Side-chain replacements in a minibinder against a CVNH domain

The target was a CVNH domain-containing protein from Alphaproteobacteria.

Target sequence: MRIALLLALGCATPAAADVWTFETPSENIQCVVGMGHDSSDLECTIIERHGPPAAARPAGCTSDWGHTFLMYDRGPVRMSCAPVNAGRGGFDRADYGVTGEFGGFTCHSSREGLECRNLDGHGFFLSRARQTVF

Starting binder sequence: QTPERRRLEAAARSYLRRLERESGVPIDDPNAFEIAEIRPIDADATAITVVLRDGRTYIVLVRRLQ

Co-folded model of the target and the binder:
Amino acid sequence: MRIALLLALGCATPAAADVWTFETPSENIQCVVGMGHDSSDLECTIIERHGPPAAARPAGCTSDWGHTFLMYDRGPVRMSCAPVNAGRGGFDRADYGVTGEFGGFTCHSSREGLECRNLDGHGFFLSRARQTVF
Amino acid sequence: QTPERRRLEAAARSYLRRLERESGVPIDDPNAFEIAEIRPIDADATAITVVLRDGRTYIVLVRRLQ
Repeated sequence: MRIALLLALGCATPAAADVWTFETPSENIQCVVGMGHDSSDLECTIIERHGPPAAARPAGCTSDWGHTFLMYDRGPVRMSCAPVNAGRGGFDRADYGVTGEFGGFTCHSSREGLECRNLDGHGFFLSRARQTVF
Repeated sequence: QTPERRRLEAAARSYLRRLERESGVPIDDPNAFEIAEIRPIDADATAITVVLRDGRTYIVLVRRLQ
């Protein structure tokens, strides 16, 4: 599916921004894509995961680690120290085999996992078995 | 909390993250963008009002995949 970029240009009125929410068919990976005035961001959370986290837990992180991945339309991926909501569902379904393009991001949903990339080629691959950042 | 409420909360937090980044407001105030209320504008929740603890109010468009 190709999604046209709808920009809410702020001028004399409060700016409205477009947000899309989607999840993989298992509901295990949930993502939010937001379009801002000058940039976009993508945040994905994998609820159930195994194996070592994609990066070492930072010293100050006392919450859940290894589950939440954030990137802007350019620049490197950052992981978040944030609690994971165990609730599933409610997001729009991104069927396996679908590639979506939103705000400078390209995400592909497959049975192997979810892969998202930004305009600089940075991104992540998320599956229950393995999470990588590139 | 229902799946729909979680979706709206995720959308609200996504918008506020961008607002913090684009506003240039120093992040030395832990309450600068604390949410007080998320209120759907329409029955299908295609737009929501996000009210911050300090009373600032924003409209967020929450799109569905079509």

All structures and changes in binding described here came from computation, and none was measured.

The first mutant changed the binder's Ser14 to Gly and Arg21 to Leu. These helix residues had rested against target Val32 and Tyr72, respectively. The predicted grip on the target stayed about as it was, so the starting design remained the parent sequence, the best design so far. Leu21 still met Tyr72, while Gly14, lacking a side chain, only grazed Val19 and Val32.

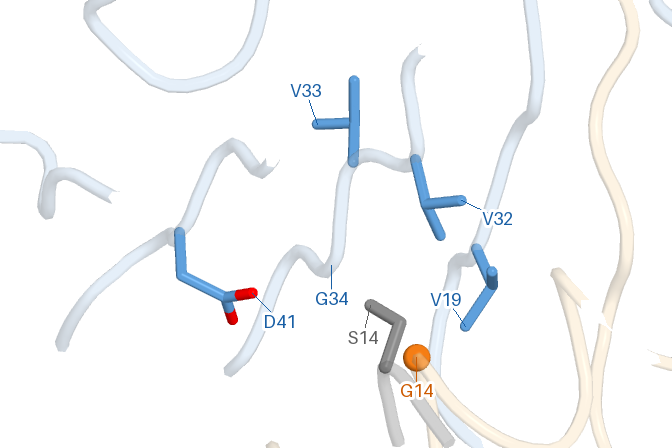
Ser14 to Gly near target Val19 and Val32, with the old side chain gray, the new residue orange and target residues blue. Each close-up shows one of several predicted models, with close polar atoms joined by dashes; the discussion ignores those that don't recur across predictions.

Binder Arg7 to Phe was paired with Leu65 to Phe. Arg7, in the helix, had hydrogen-bonded to target Thr21 and lain against Gly90 and Phe91, while Leu65, in the tail loop, had touched Phe22 and Asp92. Of the two designs, the parent sequence was the better predicted binder. The mutant shifted, putting Phe7 against target Val19 and Thr21 and Phe65 against Trp20 and Met35. Losing arginine's hydrogen bond may have contributed, but neither replacement was isolated.

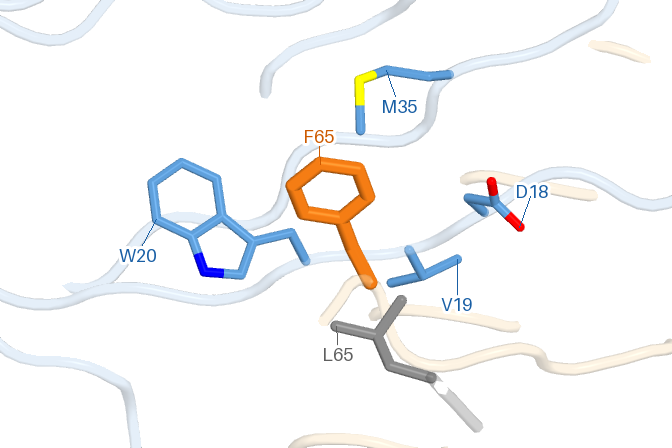
Leu65 to Phe near target Trp20 and Met35, with the old binder laid onto the new pose.

The next mutant combined Arg21 to Gln with Gln66 to Glu. Binder Arg21 had leaned on target Tyr72, and the terminal Gln66 had no lasting contact. The model estimated that the pair diminished binding. Gln21 added a hydrogen bond to Tyr72 and Glu66 stayed free, so the contacts did not explain the loss.

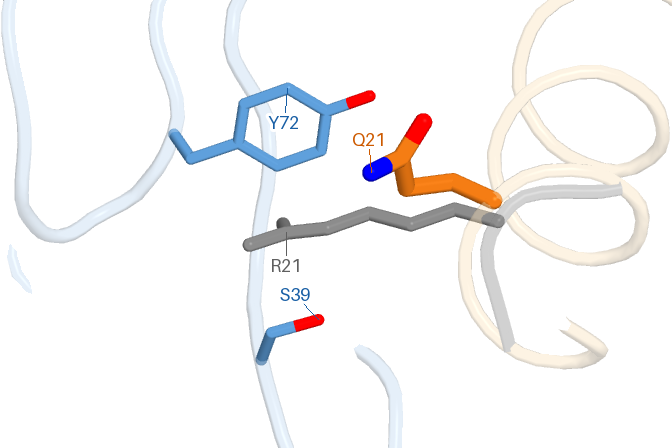
Arg21 to Gln near target Ser39 and Tyr72.

Arg21 to Leu, again at the contact with target Tyr72, was then joined by Leu61 to Val. Leu61, in the binder's third strand, had made a backbone hydrogen bond with target Val19. For predicted binding, the combination was harmful. The mutant could not be placed on the target with confidence, leaving its contacts unknown. Leu21 had been tolerated alongside Gly14, which cast some suspicion on Val61.

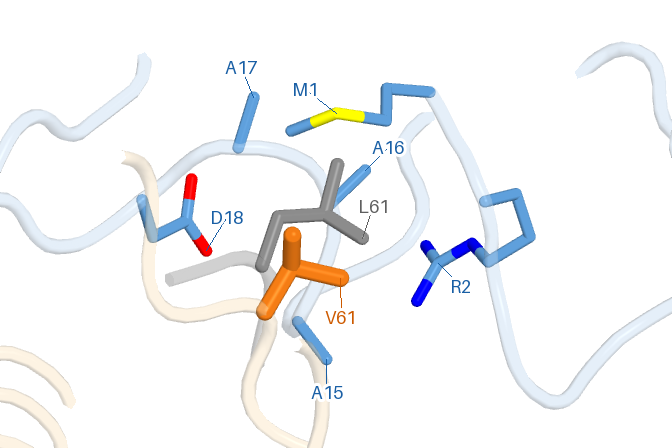
Leu61 to Val near target Ala16, Ala17 and Asp18.

Tyr15 to Trp was tried alone, at a binder helix position that had only brushed target Ala17. The computed outcome for engagement of the target was a loss. Trp15 pressed more closely on Ala17, but binder Arg18 left target Met35, and binder Glu22 lost its hydrogen bond to the target's His37 backbone. The larger ring may have nudged this end of the helix.

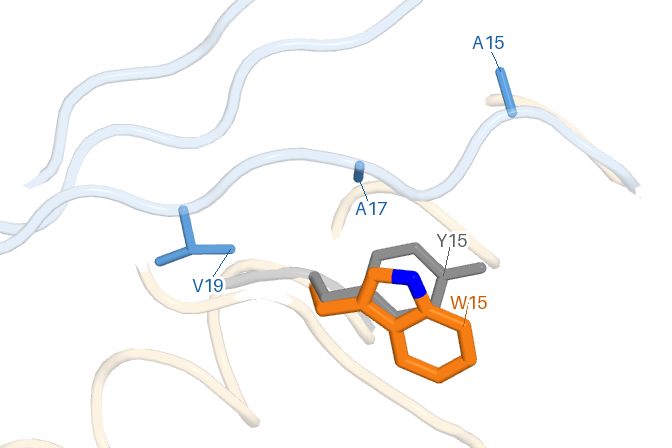
Tyr15 to Trp near target Ala15, Ala17 and Val19.

Leu61 to Ile and Leu65 to Phe were evaluated together. Binder Leu61 had paired with the backbone of target Val19, and Leu65 had touched Phe22 and Asp92. The prediction was strongly favorable, and this mutant became the parent sequence. Ile61 kept the pairing and added contact with target Asp18. Phe65 kept leucine's backbone hydrogen bond to Asp92 and spread across Trp20, Thr21, Phe22 and Phe102. Its ring plausibly filled this aromatic patch better, and the branched isoleucine suits a strand, though the credit could not be divided.

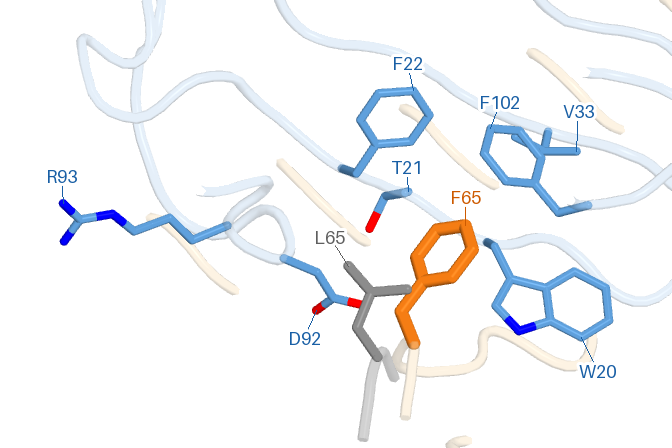
Leu65 to Phe among target Trp20, Phe22, Asp92 and Phe102.

In the binder helix, Arg6 to His was combined with Ser14 to Glu. Arg6 had lain against target Gly87 and hydrogen-bonded to the Arg88 backbone, and Ser14 had sat on Val32. The modelled grip was greatly loosened. The binder shifted, His6 made no lasting contact, and Glu14 formed a salt bridge with target Arg88. Histidine may have been too short to reach the loop, or the new charge may have drawn the helix out of place.

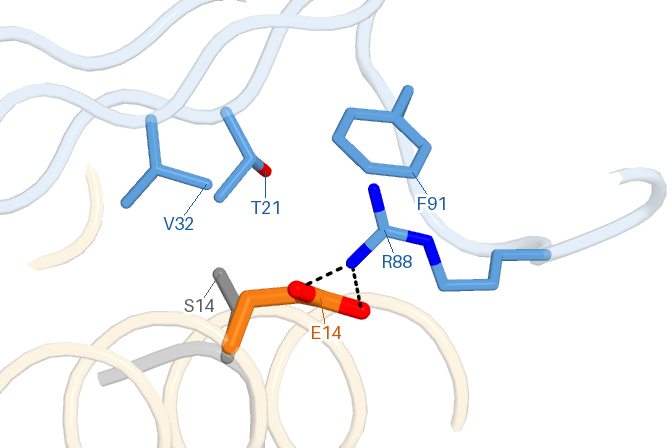
Ser14 to Glu near target Val32 and Arg88, with the old binder laid onto the new pose.

Tyr15 to Trp was next paired with Pro30 to Val. Binder Tyr15 had been resting on target Ala17, while Pro30 lay in a loop with no regular target contact. Of the two designs, the mutant was predicted to bind better, and it became the parent sequence. Trp15 reached target Pro14 and Val19 and hydrogen-bonded to the Ala17 backbone, while Val30 stayed off the target. Since Trp15 alone had hurt the starting design, any benefit from it probably depended on Val30 or on the replacements at 61 and 65.

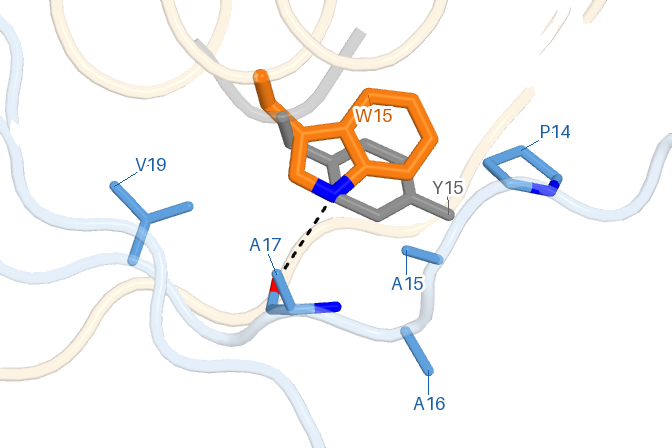
Tyr15 to Trp near target Pro14, Ala17 and Val19.

Another mutant carried Ala10 to Val and Arg64 to Lys. Binder Ala10 had sat against target Phe91, and Arg64, in the tail, had formed a salt bridge with Asp92. The model estimated that binding fell sharply. Lys64 still touched Asp92 but lost the bridge, suggesting that positive charge alone could not stand in for arginine's forked tip. Val10 stayed on Phe91, but binder Ala11 left target Val19, so added bulk may also have mattered.

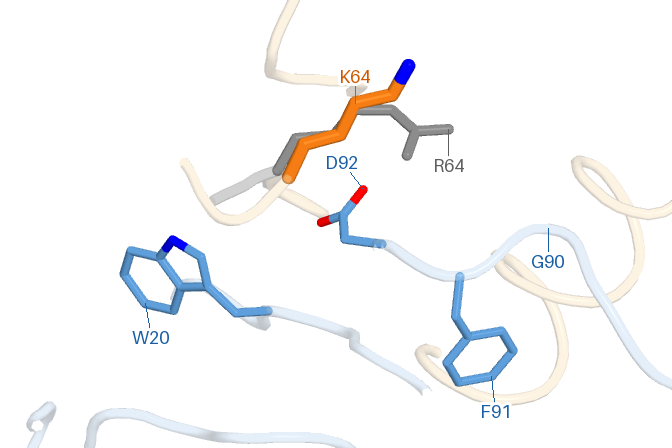
Arg64 to Lys near target Gly90, Phe91 and Asp92.

Glu9 to Asp shortened a binder helix residue that had no persistent target contact. For predicted binding, the replacement was essentially inconsequential, and the parent sequence was kept. Asp9 also stayed clear of the target, consistent with a position outside the interface.

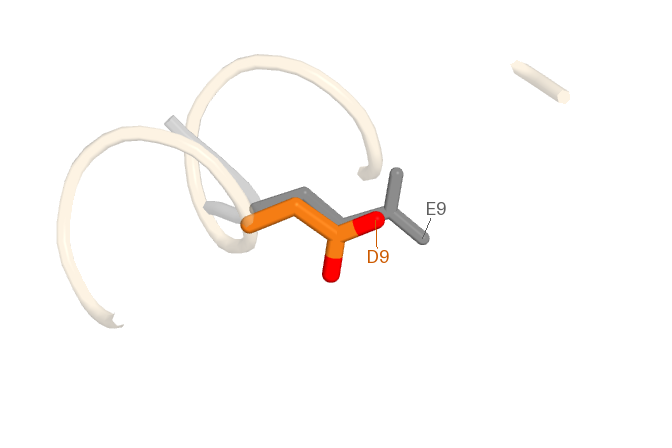
Glu9 to Asp, with no target residue close enough to be drawn.

Ile61 to Leu was combined with Phe65 to Ala. Binder Ile61 had touched target Asp18 and paired with Val19, and Phe65 had covered the aromatic patch. The computed outcome was a large loss. Both backbone hydrogen bonds survived, but Leu61 left Asp18, and Ala65 gave up target Thr21, Phe22 and Phe102. Backbone bonding apparently could not make up for the missing side-chain packing.

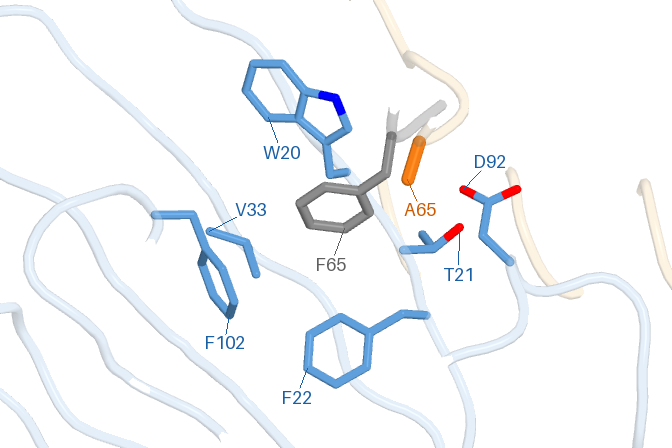
Phe65 to Ala near target Trp20, Phe22 and Phe102.

Ile61 to Val was also evaluated with Phe65 to Ala, again altering the binder's contacts with target Asp18, Val19 and the aromatic patch. The prediction was strongly unfavorable. Val61 merely grazed target Ala15 and Ala17, Ala65 hardly reached Trp20, and both backbone hydrogen bonds disappeared. Shrinking both side chains seemed to leave this segment unanchored.

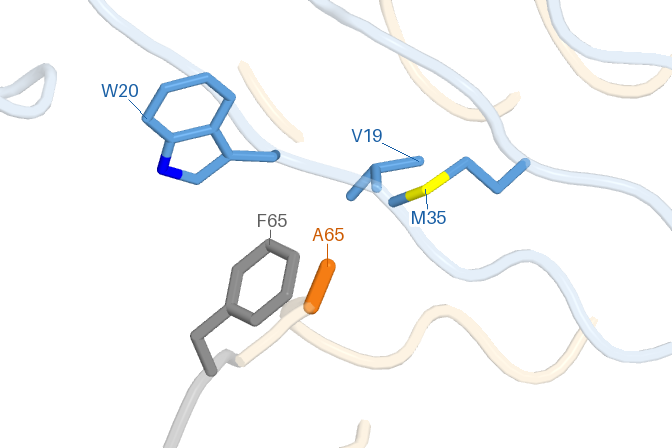
Phe65 to Ala near target Val19, Trp20 and Met35, with the old binder laid onto the new pose.

The binder was then altered by Pro3 to Val and Phe65 to Val. Pro3, early in the helix, had skimmed target Gly89 and Gly90, and Phe65 had filled the patch around Phe22. The predicted grip was much weakened. The binder moved, with Val3 against target Gly90 and Phe91, and Val65 beside Asp18 and Trp20, pairing with the Val19 backbone. Valine was perhaps too small to hold the tail in register, although Val3 could have shared the blame.

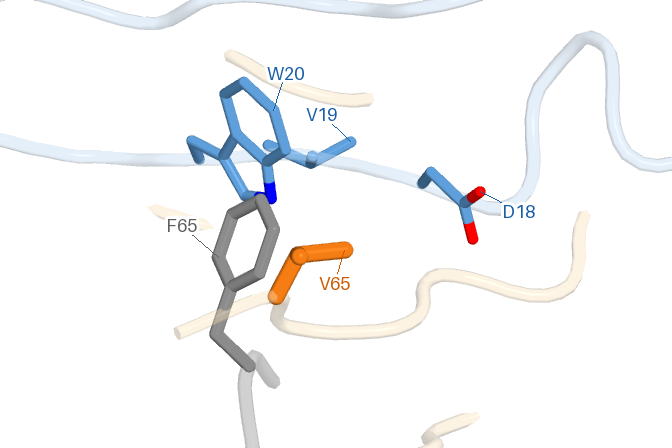
Phe65 to Val near target Asp18, Val19 and Trp20, with the old binder laid onto the new pose.

Ser14 to Trp replaced a binder residue that had touched target Val32 and hydrogen-bonded to Glu43. The parent sequence was the better predicted binder of the two. Trp14 spread over target Val19, Val32, Gly34, Asp41 and Glu43, but the hydrogen bond vanished. Binder Trp15 also left target Val19, and binder Arg18 lost its bond to target Ser39. The ring probably crowded its neighbors, so broader contact brought no gain.

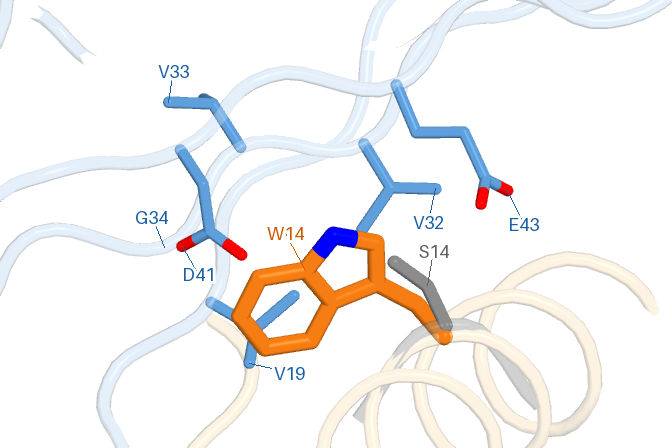
Ser14 to Trp near target Val19, Val32, Asp41 and Glu43.

Ala10 to Lys lengthened the binder side chain facing target Phe91. The model estimated little change in binding, and the parent sequence stood. Lys10 kept that contact and hydrogen-bonded to target Gln30 and the backbones of Asn85 and Gly87. These bonds may only have repaid the cost of stripping water from a flexible, charged side chain and holding it still.

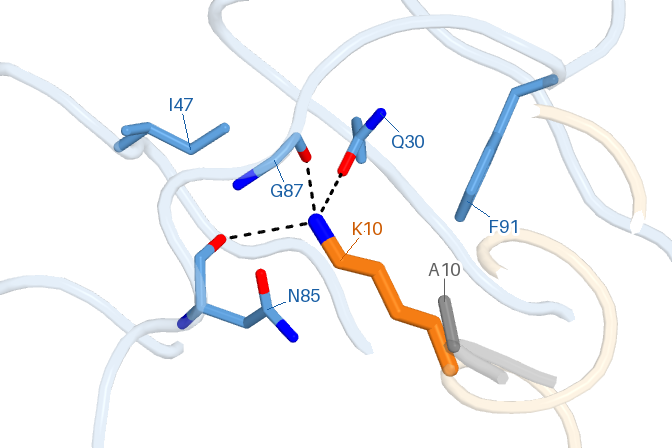
Ala10 to Lys near target Gln30, Asn85, Gly87 and Phe91.

Arg21 to Glu reversed a charge on the binder helix. In the parent sequence, Arg21 had formed a salt bridge with target Asp41, touched Leu70 and hydrogen-bonded to Tyr72. For predicted binding, the replacement was beneficial, and it was carried forward. Glu21 kept the Tyr72 bond and formed a salt bridge with target Arg78, while binder Arg17 took over Asp41, though it also lay near the like-charged Arg78. Gln21 had bonded to Tyr72 in an earlier mutant that fared worse, so the negative charge was the likelier source of the gain.

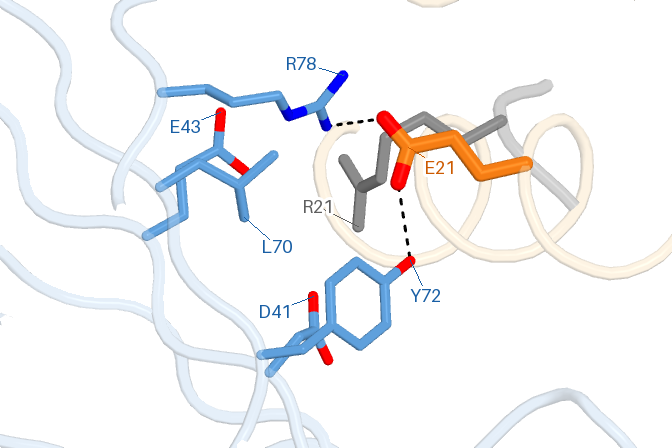
Arg21 to Glu near target Asp41, Tyr72 and Arg78.

That mutant was the best design overall, predicted to bind far better than the start, with a confidently modelled interface. It carried Tyr15 to Trp, Arg21 to Glu, Pro30 to Val, Leu61 to Ile and Leu65 to Phe.

Final binder sequence: QTPERRRLEAAARSWLRRLEEESGVPIDDVNAFEIAEIRPIDADATAITVVLRDGRTYIVIVRRFQ

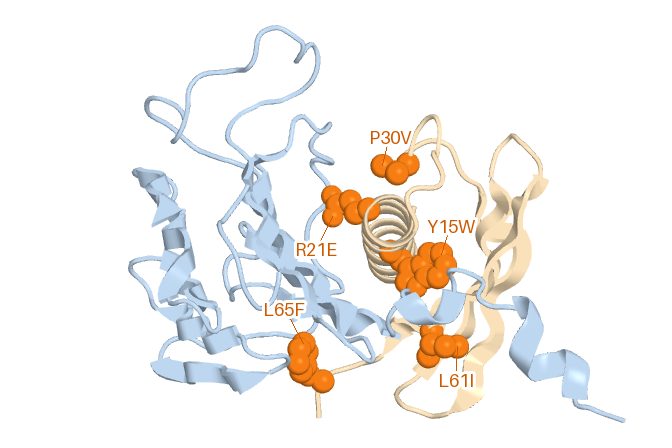
The whole final complex, with the target pale blue, the binder pale orange and the side chains that differ from the start as orange spheres.

The predictions favored a binder that held this target with both a helix and a strand with its tail. In the strand, binder Ile61 and Arg63 paired with the backbone of target Val19, and Arg63 bridged to Asp18. The tail did best with arginine at 64 for target Asp92 and a large aromatic at 65 for Trp20, Phe22 and Phe102. Along the helix, the best design used Arg6 and Arg7 for the target's glycine-rich loop and Thr21, a small polar residue at 14, and Trp15 near target Ala17 and Val19, the last favored only alongside other replacements. Binder Arg13, Arg17 and Arg18 met the acidic target pair Asp41 and Glu43, while an acid at 21 suited target Arg78.

The predictions argued against bulk at binder position 14. From paired replacements, and so less certainly, they also argued against small residues at 65, valine at 61, and giving up the arginines at 6, 7 or 64. Extra contacts alone did not reliably improve predicted binding.